Nanobody substitutions against a Spirosoma DUF6036 protein

The target was a DUF6036 domain-containing protein from Spirosoma, possibly a single domain of the full protein.

Target sequence: MNIADDEVLSLLKSLNRYKVQFLLVGGMAGVVHGHIRTTQDMDLWLKSDAETKASLILALKENNVVGADYLKDVPLLFGLTTVAVGKYGFTLDMGYQLKAFRDVDFEACYERAIDIVFDEVPFKVIQLNDLITEKLATGRPKYLNDVDELIKIKKDRNAD

Starting nanobody: EVQLVESGGGLVQPGGSLRLSCTASGMLPNIVSMGWYRQAPGNQRELAATINNAGFIIYADSVKGRFTISRDKNTVYLQMNSLKPEDTAVYYCHLKLKDRSGRYLNYWGQGTQVTVSS

Predicted complex (target, then binder):
């Protein structure tokens, strides 16, 4: 995150200015919840509507995303709608739904999401239980270590 | 031996400001987070603000926009502005570590009194 920190912050500021409704998910959400690991990717779960996509495209264009207008014509799908953001090009992945959560689940997850600040920039991150649910639903062996660690974090919080 | 040394509490009028600091010393392998919890008389201890080792911050809703947490190495600060009588509490520094076996260890300061009174 060191080289891309300014570019991540710039994107987050733009997303907030254009009022894009999103949740941080994936590996970086695990880091927010206290999982000590490195991650180079940012994963955003977006509200599925035309206004949100239009605002997203504006935010991406002011952050050096070449071809952001192409997103007008495609649905946002994790793994397929991955873009390079900024001068040094960190990877952003985007989608309208997760493995365990469909687009209709976005509002409920958004309401229970946690509010995070990173270098004075606020945004919302998927709640820990929902992150664990998502990681379990993917079922891939490489995510089982993440699930085990997130469960340990949850148990530590409850032992308070 | 891990030690937390807190300072900065006191008596202040409504609308005033205080700055808390807390320095962690001892064997500190993997700091997961540092932060501030508070406990008013008759209440349970509750989170005020926490900052993790990657720089992500959580504020309680009751303090957003008025409190600012920051960290410099092993020292965590809480800048408290626009203080209200409802902020009166004992403020505890909190340190979370992860040891080599992967266990989470939680350490608490002795607490510092903050009193907001006209």
């Amino acid at each position: 995150m060191n080289i891309a920190d300014d570019e991540v912050l710039s994107l987050l500021k733009s997303l907030n200015r254009y009022k894009v409704q999103f949740l941080l998910v994936g590996g970086m959400a695990g880091v927010v919840h206290g999982h000590i690991r490195t991650t180079q990717d940012m994963d955003l779960w977006l509200k599925s509507d035309a206004e949100t996509k239009a605002s997203l495209i504006l935010a991406l264009k002011e952050n050096n995303v070449v071809g952001a207008d192409y997103l007008k014509d495609v649905p946002l799908l994790f793994g397929l709608t991955t873009v390079a953001v900024g001068k040094y090009g960190f990877t952003l992945d985007m989608g309208y739904q997760l493995k365990a959560f469909r687009d209709v689940d976005f509002e409920a997850c958004y309401e229970r999401a946690i509010d995070i600040v990173f270098d004075e920039v606020p945004f919302k991150v998927i709640q820990l239980n929902d992150l664990i649910t998502e990681k379990l639903a993917t079922g891939r062996p490489k995510y089982l270590n993440d699930v085990d660690e997130l469960i340990k974090i949850k148990k530590d919080r409850n032992a308070d | 031996e891990v030690q937390l040394v807190e300072s900065g509490g006191g008596l202040v009028q409504p609308g005033g400001s205080l700055r808390l600091s807390c320095t962690a010393s001892g064997m500190l392998p993997n700091i997961v987070s540092m932060g501030w919890y508070r406990q008013a008389p008759g209440n349970q201890r509750e989170l005020a603000a926490t900052i993790n080792n990657a720089g992500f911050i959580i504020y309680a809703d009751s303090v957003k926009g008025r409190f600012t947490i920051s960290r410099d190495k092993n020292t965590v600060y809480l800048q408290m502005n626009s203080l209200k009588p409802e902020d009166t509490a004992v403020y505890y520094c909190h340190l979370k570590l992860k040891d080599r076996s992967g266990r989470y260890l939680n350490y608490w300061g002795q607490g510092t009194q903050v009193t907001v009174s006209s």

The site had two sides. On one, the target's helical V31 and V32 joined strand residues I116, V117, F118 and F123 in a hydrophobic patch, facing the binder's CDR2. On the other, a helix bearing E149, K152, I153 and D156 faced CDR3. The target's G34–R37 loop and R157–D160 tail completed the site.

All structures and outcomes here were computed from models of the interface, not measured. Numbering is sequential along each chain and follows no antibody scheme. Every substitution was made in the binder, on the incumbent, meaning the best design up to that point.

1. K96->Q + K98->L gave much lower predicted affinity than the starting design. These CDR3 lysines had formed salt bridges with the target helix, K96 with D156 and K98 with E149, and K98 had also rested against the target's I36. The variant had no reliable bound model. Removing both positive charges opposite an acidic surface may have been responsible, but this trial could not separate the two substitutions.

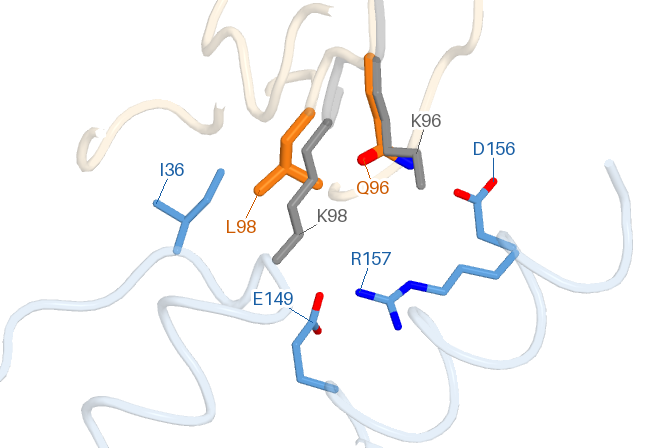
K96->Q + K98->L laid onto the earlier design's pose, with old side chains in gray, new ones in orange, and target residues I36, E149, D156 and R157 in blue. Here and below, any dashes link polar atoms that lie close in one sampled model; the description keeps to bonds found in a majority of the models.

2. With V32->I + N52->L, predicted affinity was far lower. The binder's V32 in CDR1 had only grazed the target's G34 and I36, while N52 in CDR2 had hydrogen-bonded to the backbone of the target's V31 and V32. A leucine side chain cannot make such bonds, which may explain why no dependable pose emerged, though the added bulk at position 32 could have contributed.

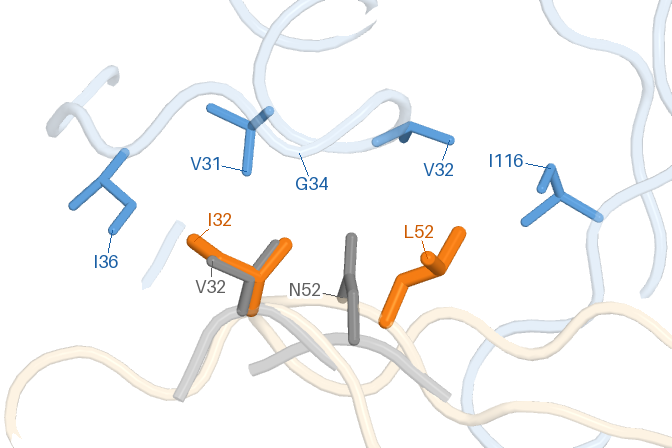
V32->I + N52->L with target residues V31, V32, G34 and I36.

3. K98->Y + Y104->D also left predicted affinity much lower, and the binder could not be placed with confidence. Y104 in CDR3 had hydrogen-bonded to the target's E149 and lain across K152, I153 and D156. The pair removed that ring and the K98 salt bridge while bringing a negative charge toward the target's acidic residues, probably a poor match for this helix.

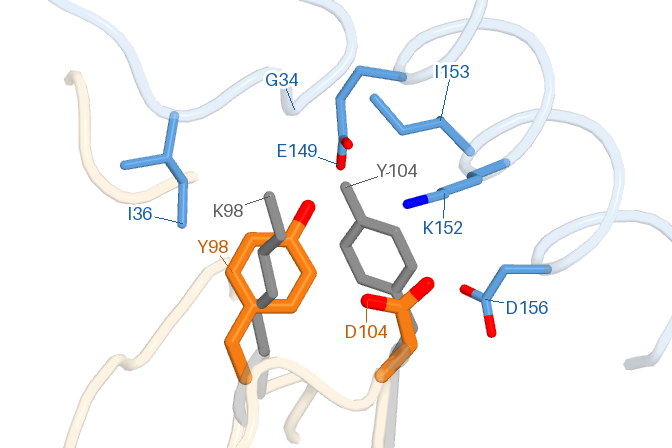
K98->Y + Y104->D laid onto the earlier design's pose, with target residues I36, E149, K152, I153 and D156.

4. Predicted affinity was higher with S33->E + I58->L, and this variant became the incumbent. Position 33 in CDR1 had no persistent target contact as either residue, and L58 in CDR2 sat against the target's I116 just as isoleucine had. The only new feature was that the binder's K96 lay near the target's like-charged R157. The contacts did not explain the gain.

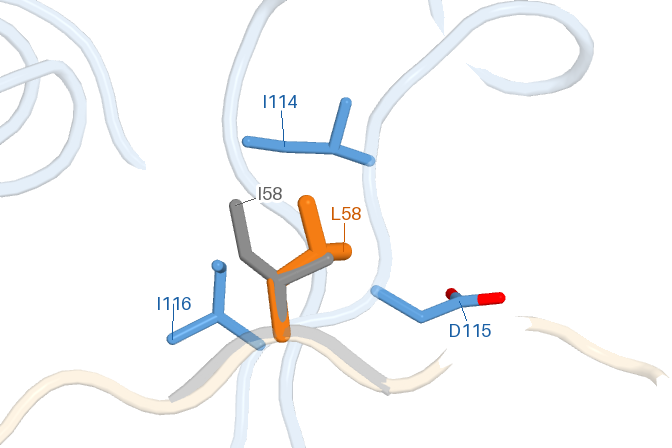
I58->L with target residues I114, D115 and I116.

5. F56->Y + Y59->W resulted in far lower predicted affinity. In CDR2, F56 had nestled among the target's V31, V32, I116, F118 and F123, and Y59 had leaned on V117. No trustworthy complex was obtained. A hydroxyl in the nonpolar patch or a larger ring beside V117 could each have disturbed the fit.

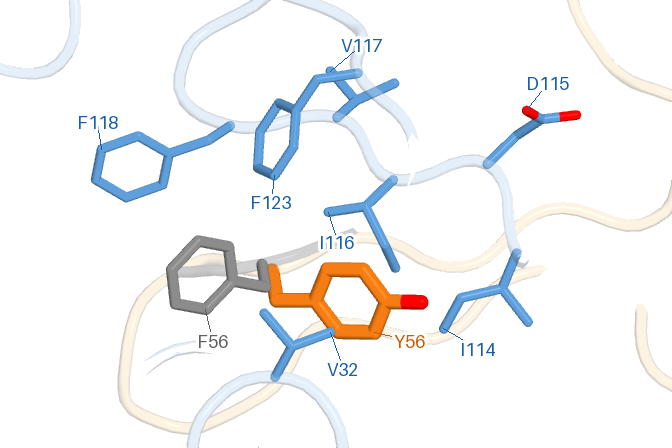
F56->Y laid onto the earlier design's pose, with target residues V32, I116, F118 and F123.

6. K98->L on its own made predicted affinity much lower. Leucine kept the contact with the target's I36 but lost the salt bridge to E149, and the binder's Y104 lost its hydrogen bond to the same glutamate. The lysine's charge therefore seemed to matter beyond its packing, and its removal might have been enough to account for trials 1 and 3.

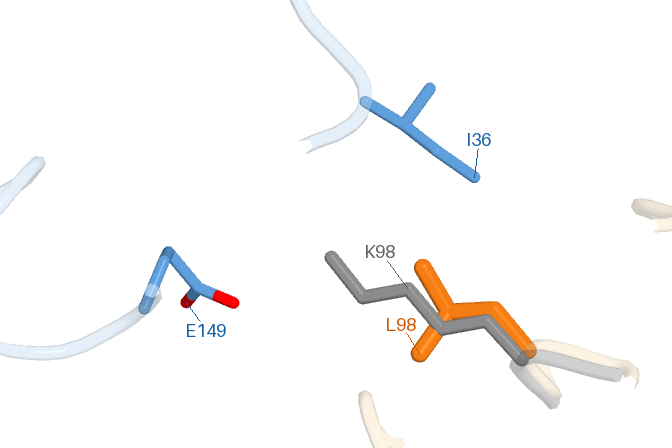
K98->L with target residues I36 and E149.

7. For G55->S + F56->V, predicted affinity was far below the incumbent's, and the bound position was uncertain. G55 in CDR2 had made only glancing contact with the target's V117 and F118. Valine, though hydrophobic, was probably too short to cover the patch that F56 had filled, but an effect of the serine could not be excluded.

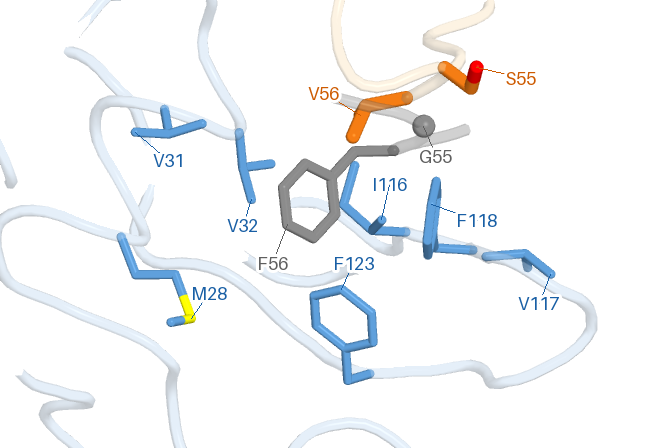
G55->S + F56->V with target residues V31, V32, I116, F118 and F123.

8. Much lower predicted affinity followed N52->L + I57->W. I57 in CDR2 had packed against the target's V117 and shared a backbone-to-backbone hydrogen bond with it. Tryptophan could in principle keep that bond, but its bulk may have crowded the strand, and the N52 side chain was gone again. With no credible pose, the cause remained open.

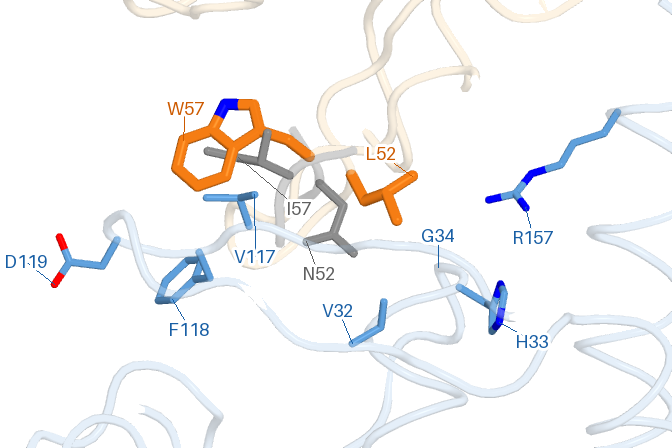
N52->L + I57->W with target residues V32, H33, V117 and F118.

9. N53->Y gave higher predicted affinity and was carried forward. The CDR2 asparagine had merely brushed the target's I36. Tyrosine packed against the target's V31, H35 and I36 and hydrogen-bonded to the backbone of H35 and R37. A long aromatic side chain with a polar tip appeared to suit a loop offering both nonpolar surface and available backbone groups.

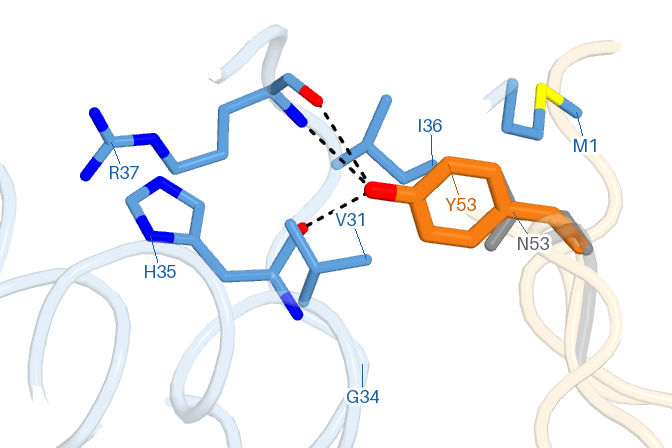
N53->Y with target residues V31, H35, I36 and R37.

10. Predicted affinity was much lower for Y53->L + F56->L, which yielded no convincing complex. Both CDR2 rings were lost, one from the target's H35–R37 loop and one from the hydrophobic patch. Leucine preserved nonpolar character but presumably lacked the reach or flat shape needed at one or both positions.

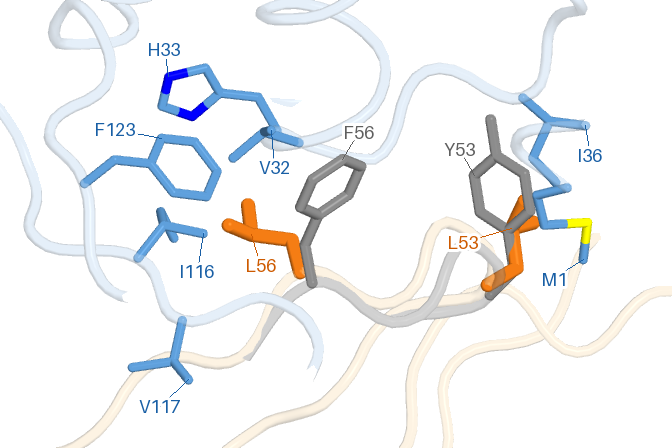
Y53->L + F56->L laid onto the earlier design's pose, with target residues V32, I36, I116 and F123.

11. G55->N left predicted affinity essentially unchanged, so the incumbent was kept. Asparagine skimmed the target's V117 and F118 as glycine had. That tolerance suggested that F56->V was the more damaging half of trial 7, although serine was never tested alone.

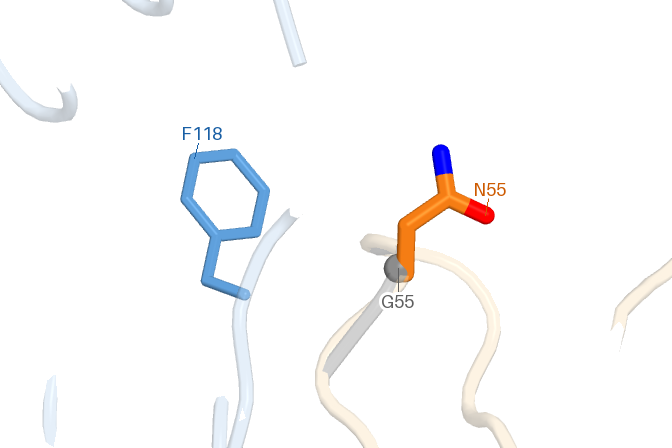
G55->N with target residue F118.

12. With Y53->F + F56->T, predicted affinity was again far lower, and no pose could be trusted. Phenylalanine kept a ring at position 53 but lacked the hydroxyl for bonding to the target's loop backbone. Threonine offered the hydrophobic patch only a small, polar side chain. Either loss could have mattered.

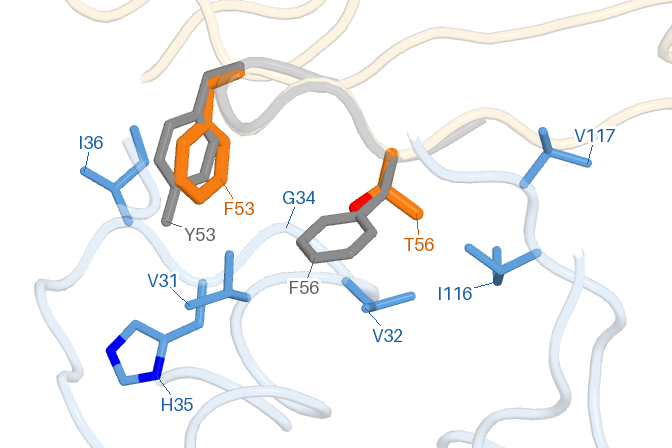
Y53->F + F56->T laid onto the earlier design's pose, with target residues V31, V32, H35, I36 and I116.

13. N52->F led to lower predicted affinity. The ring touched the target's H33 but gave up the hydrogen bonds to the backbone of the target's V31 and V32. The binder's F56 also lost contact with V31, and K98 with I36. Together with the two leucine variants, this suggested that a small polar residue here helped seat the neighboring contacts.

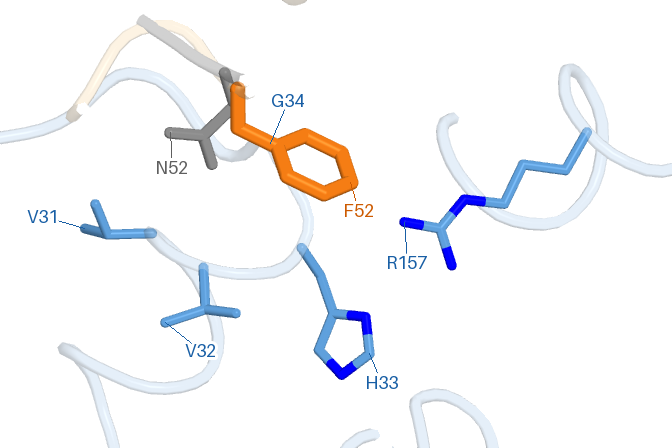
N52->F with target residues V31, V32, H33 and G34.

14. N30->R + K96->F produced higher predicted affinity and replaced the incumbent. R30 in CDR1 packed against the target's I36, as asparagine had. F96 exchanged the salt bridge with D156, and the like-charge proximity to R157, for packing against I153, D156 and R157. The binder's E33 now lay against the target's R157 and formed a salt bridge with it, and framework Y37 hydrogen-bonded to the target's N158, while the binder's N106 lost its earlier bond to D156. Removing the lysine may have made R157 easier to engage, but neither substitution was tested alone.

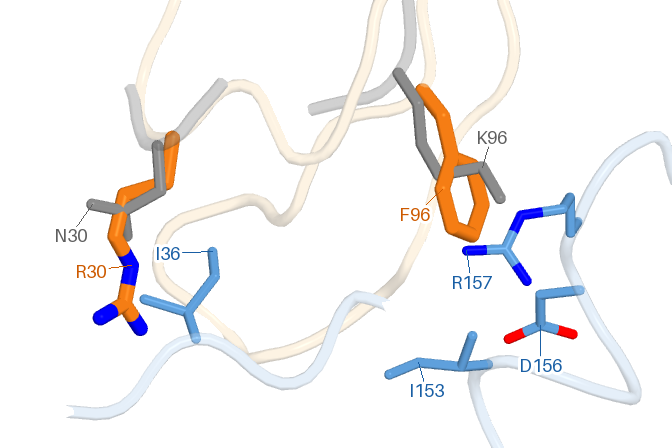
N30->R + K96->F with target residues I36, I153, D156 and R157.

15. Y53->D + Y104->K had far lower predicted affinity, with no well-defined binding mode. The pair removed the rings lying on the target's H35–R37 loop and E149–D156 helix. Lysine might have complemented the helix's acidic residues, but neither charged replacement was likely to reproduce a tyrosine's broad packing.

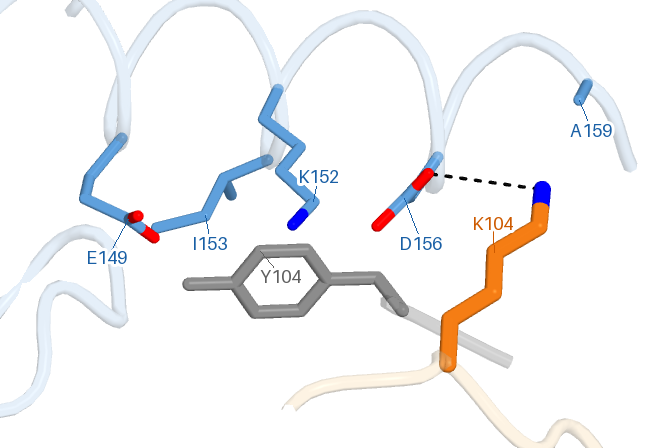
Y104->K with target residues E149, K152, I153 and D156.

16. Predicted affinity was lower with V32->Q + G102->E, and the incumbent stood. The binder's V32 had packed against the target's G34; glutamine did too, adding a hydrogen bond to its backbone and contact with I36. In CDR3, G102 had been at the fringe of the target's K152, and E102 bonded to that lysine through its own backbone. The binder's E33 lost its packing against R157, but the contacts did not clearly explain the decline.

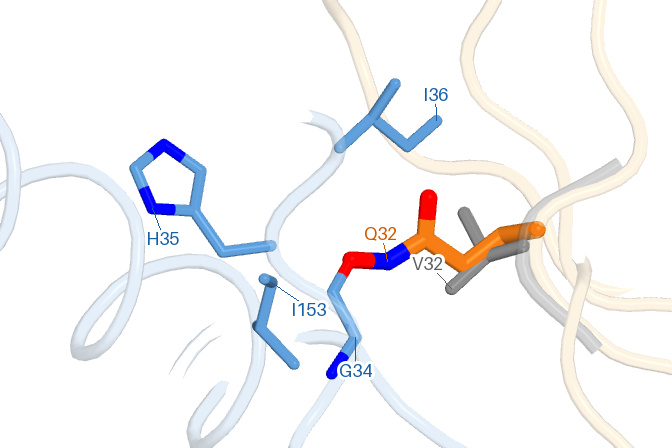
V32->Q with target residues G34, H35 and I36.

The best design came from trial 14 and carried N30->R + S33->E + N53->Y + I58->L + K96->F. Its modelled interface was confident, and its predicted affinity was much higher than the starting design's.

Final nanobody: EVQLVESGGGLVQPGGSLRLSCTASGMLPRIVEMGWYRQAPGNQRELAATINYAGFILYADSVKGRFTISRDKNTVYLQMNSLKPEDTAVYYCHLFLKDRSGRYLNYWGQGTQVTVSS

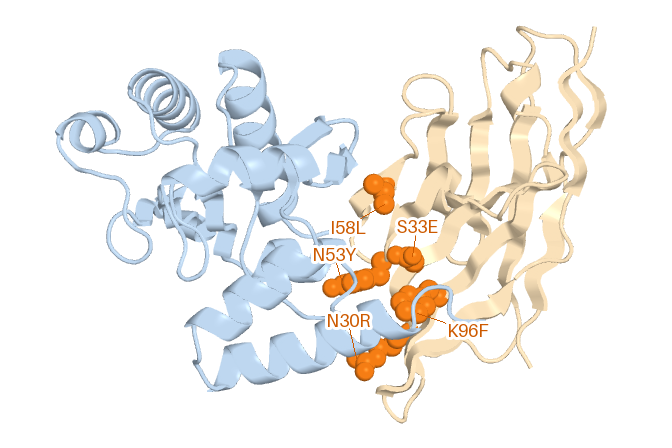
The final complex, with the target in pale blue, the binder in pale orange, and side chains that differ from the start as orange spheres.

Against this target, the predictions favored a CDR2 combining aromatic packing with backbone recognition. The binder's F56 filled the hydrophobic patch, N52 bonded to the backbone of the target's V31 and V32, and Y53 both covered and bonded to the H35–R37 loop. Binder residues I57, L58 and Y59 lined the target strand at I116 and V117, with framework K64 pairing with D115.

On the other side, the predictions favored a positive charge at binder position 98 for the target's E149 and a tyrosine at 104 across the helix. The best design also set an aromatic residue at 96 and an acidic one at 33 against the target's R157, while the binder's Y37, H94, N106 and W108 hydrogen-bonded to the target's tail.

The clearest changes to avoid were a neutral hydrophobic residue at binder position 98 and a bulky nonpolar one at 52. Every variant that replaced F56, Y53 or Y104 also had much lower predicted affinity, though each carried a second substitution. Position 55 tolerated asparagine, and added contacts at 32 and 102 did not bring higher predicted affinity.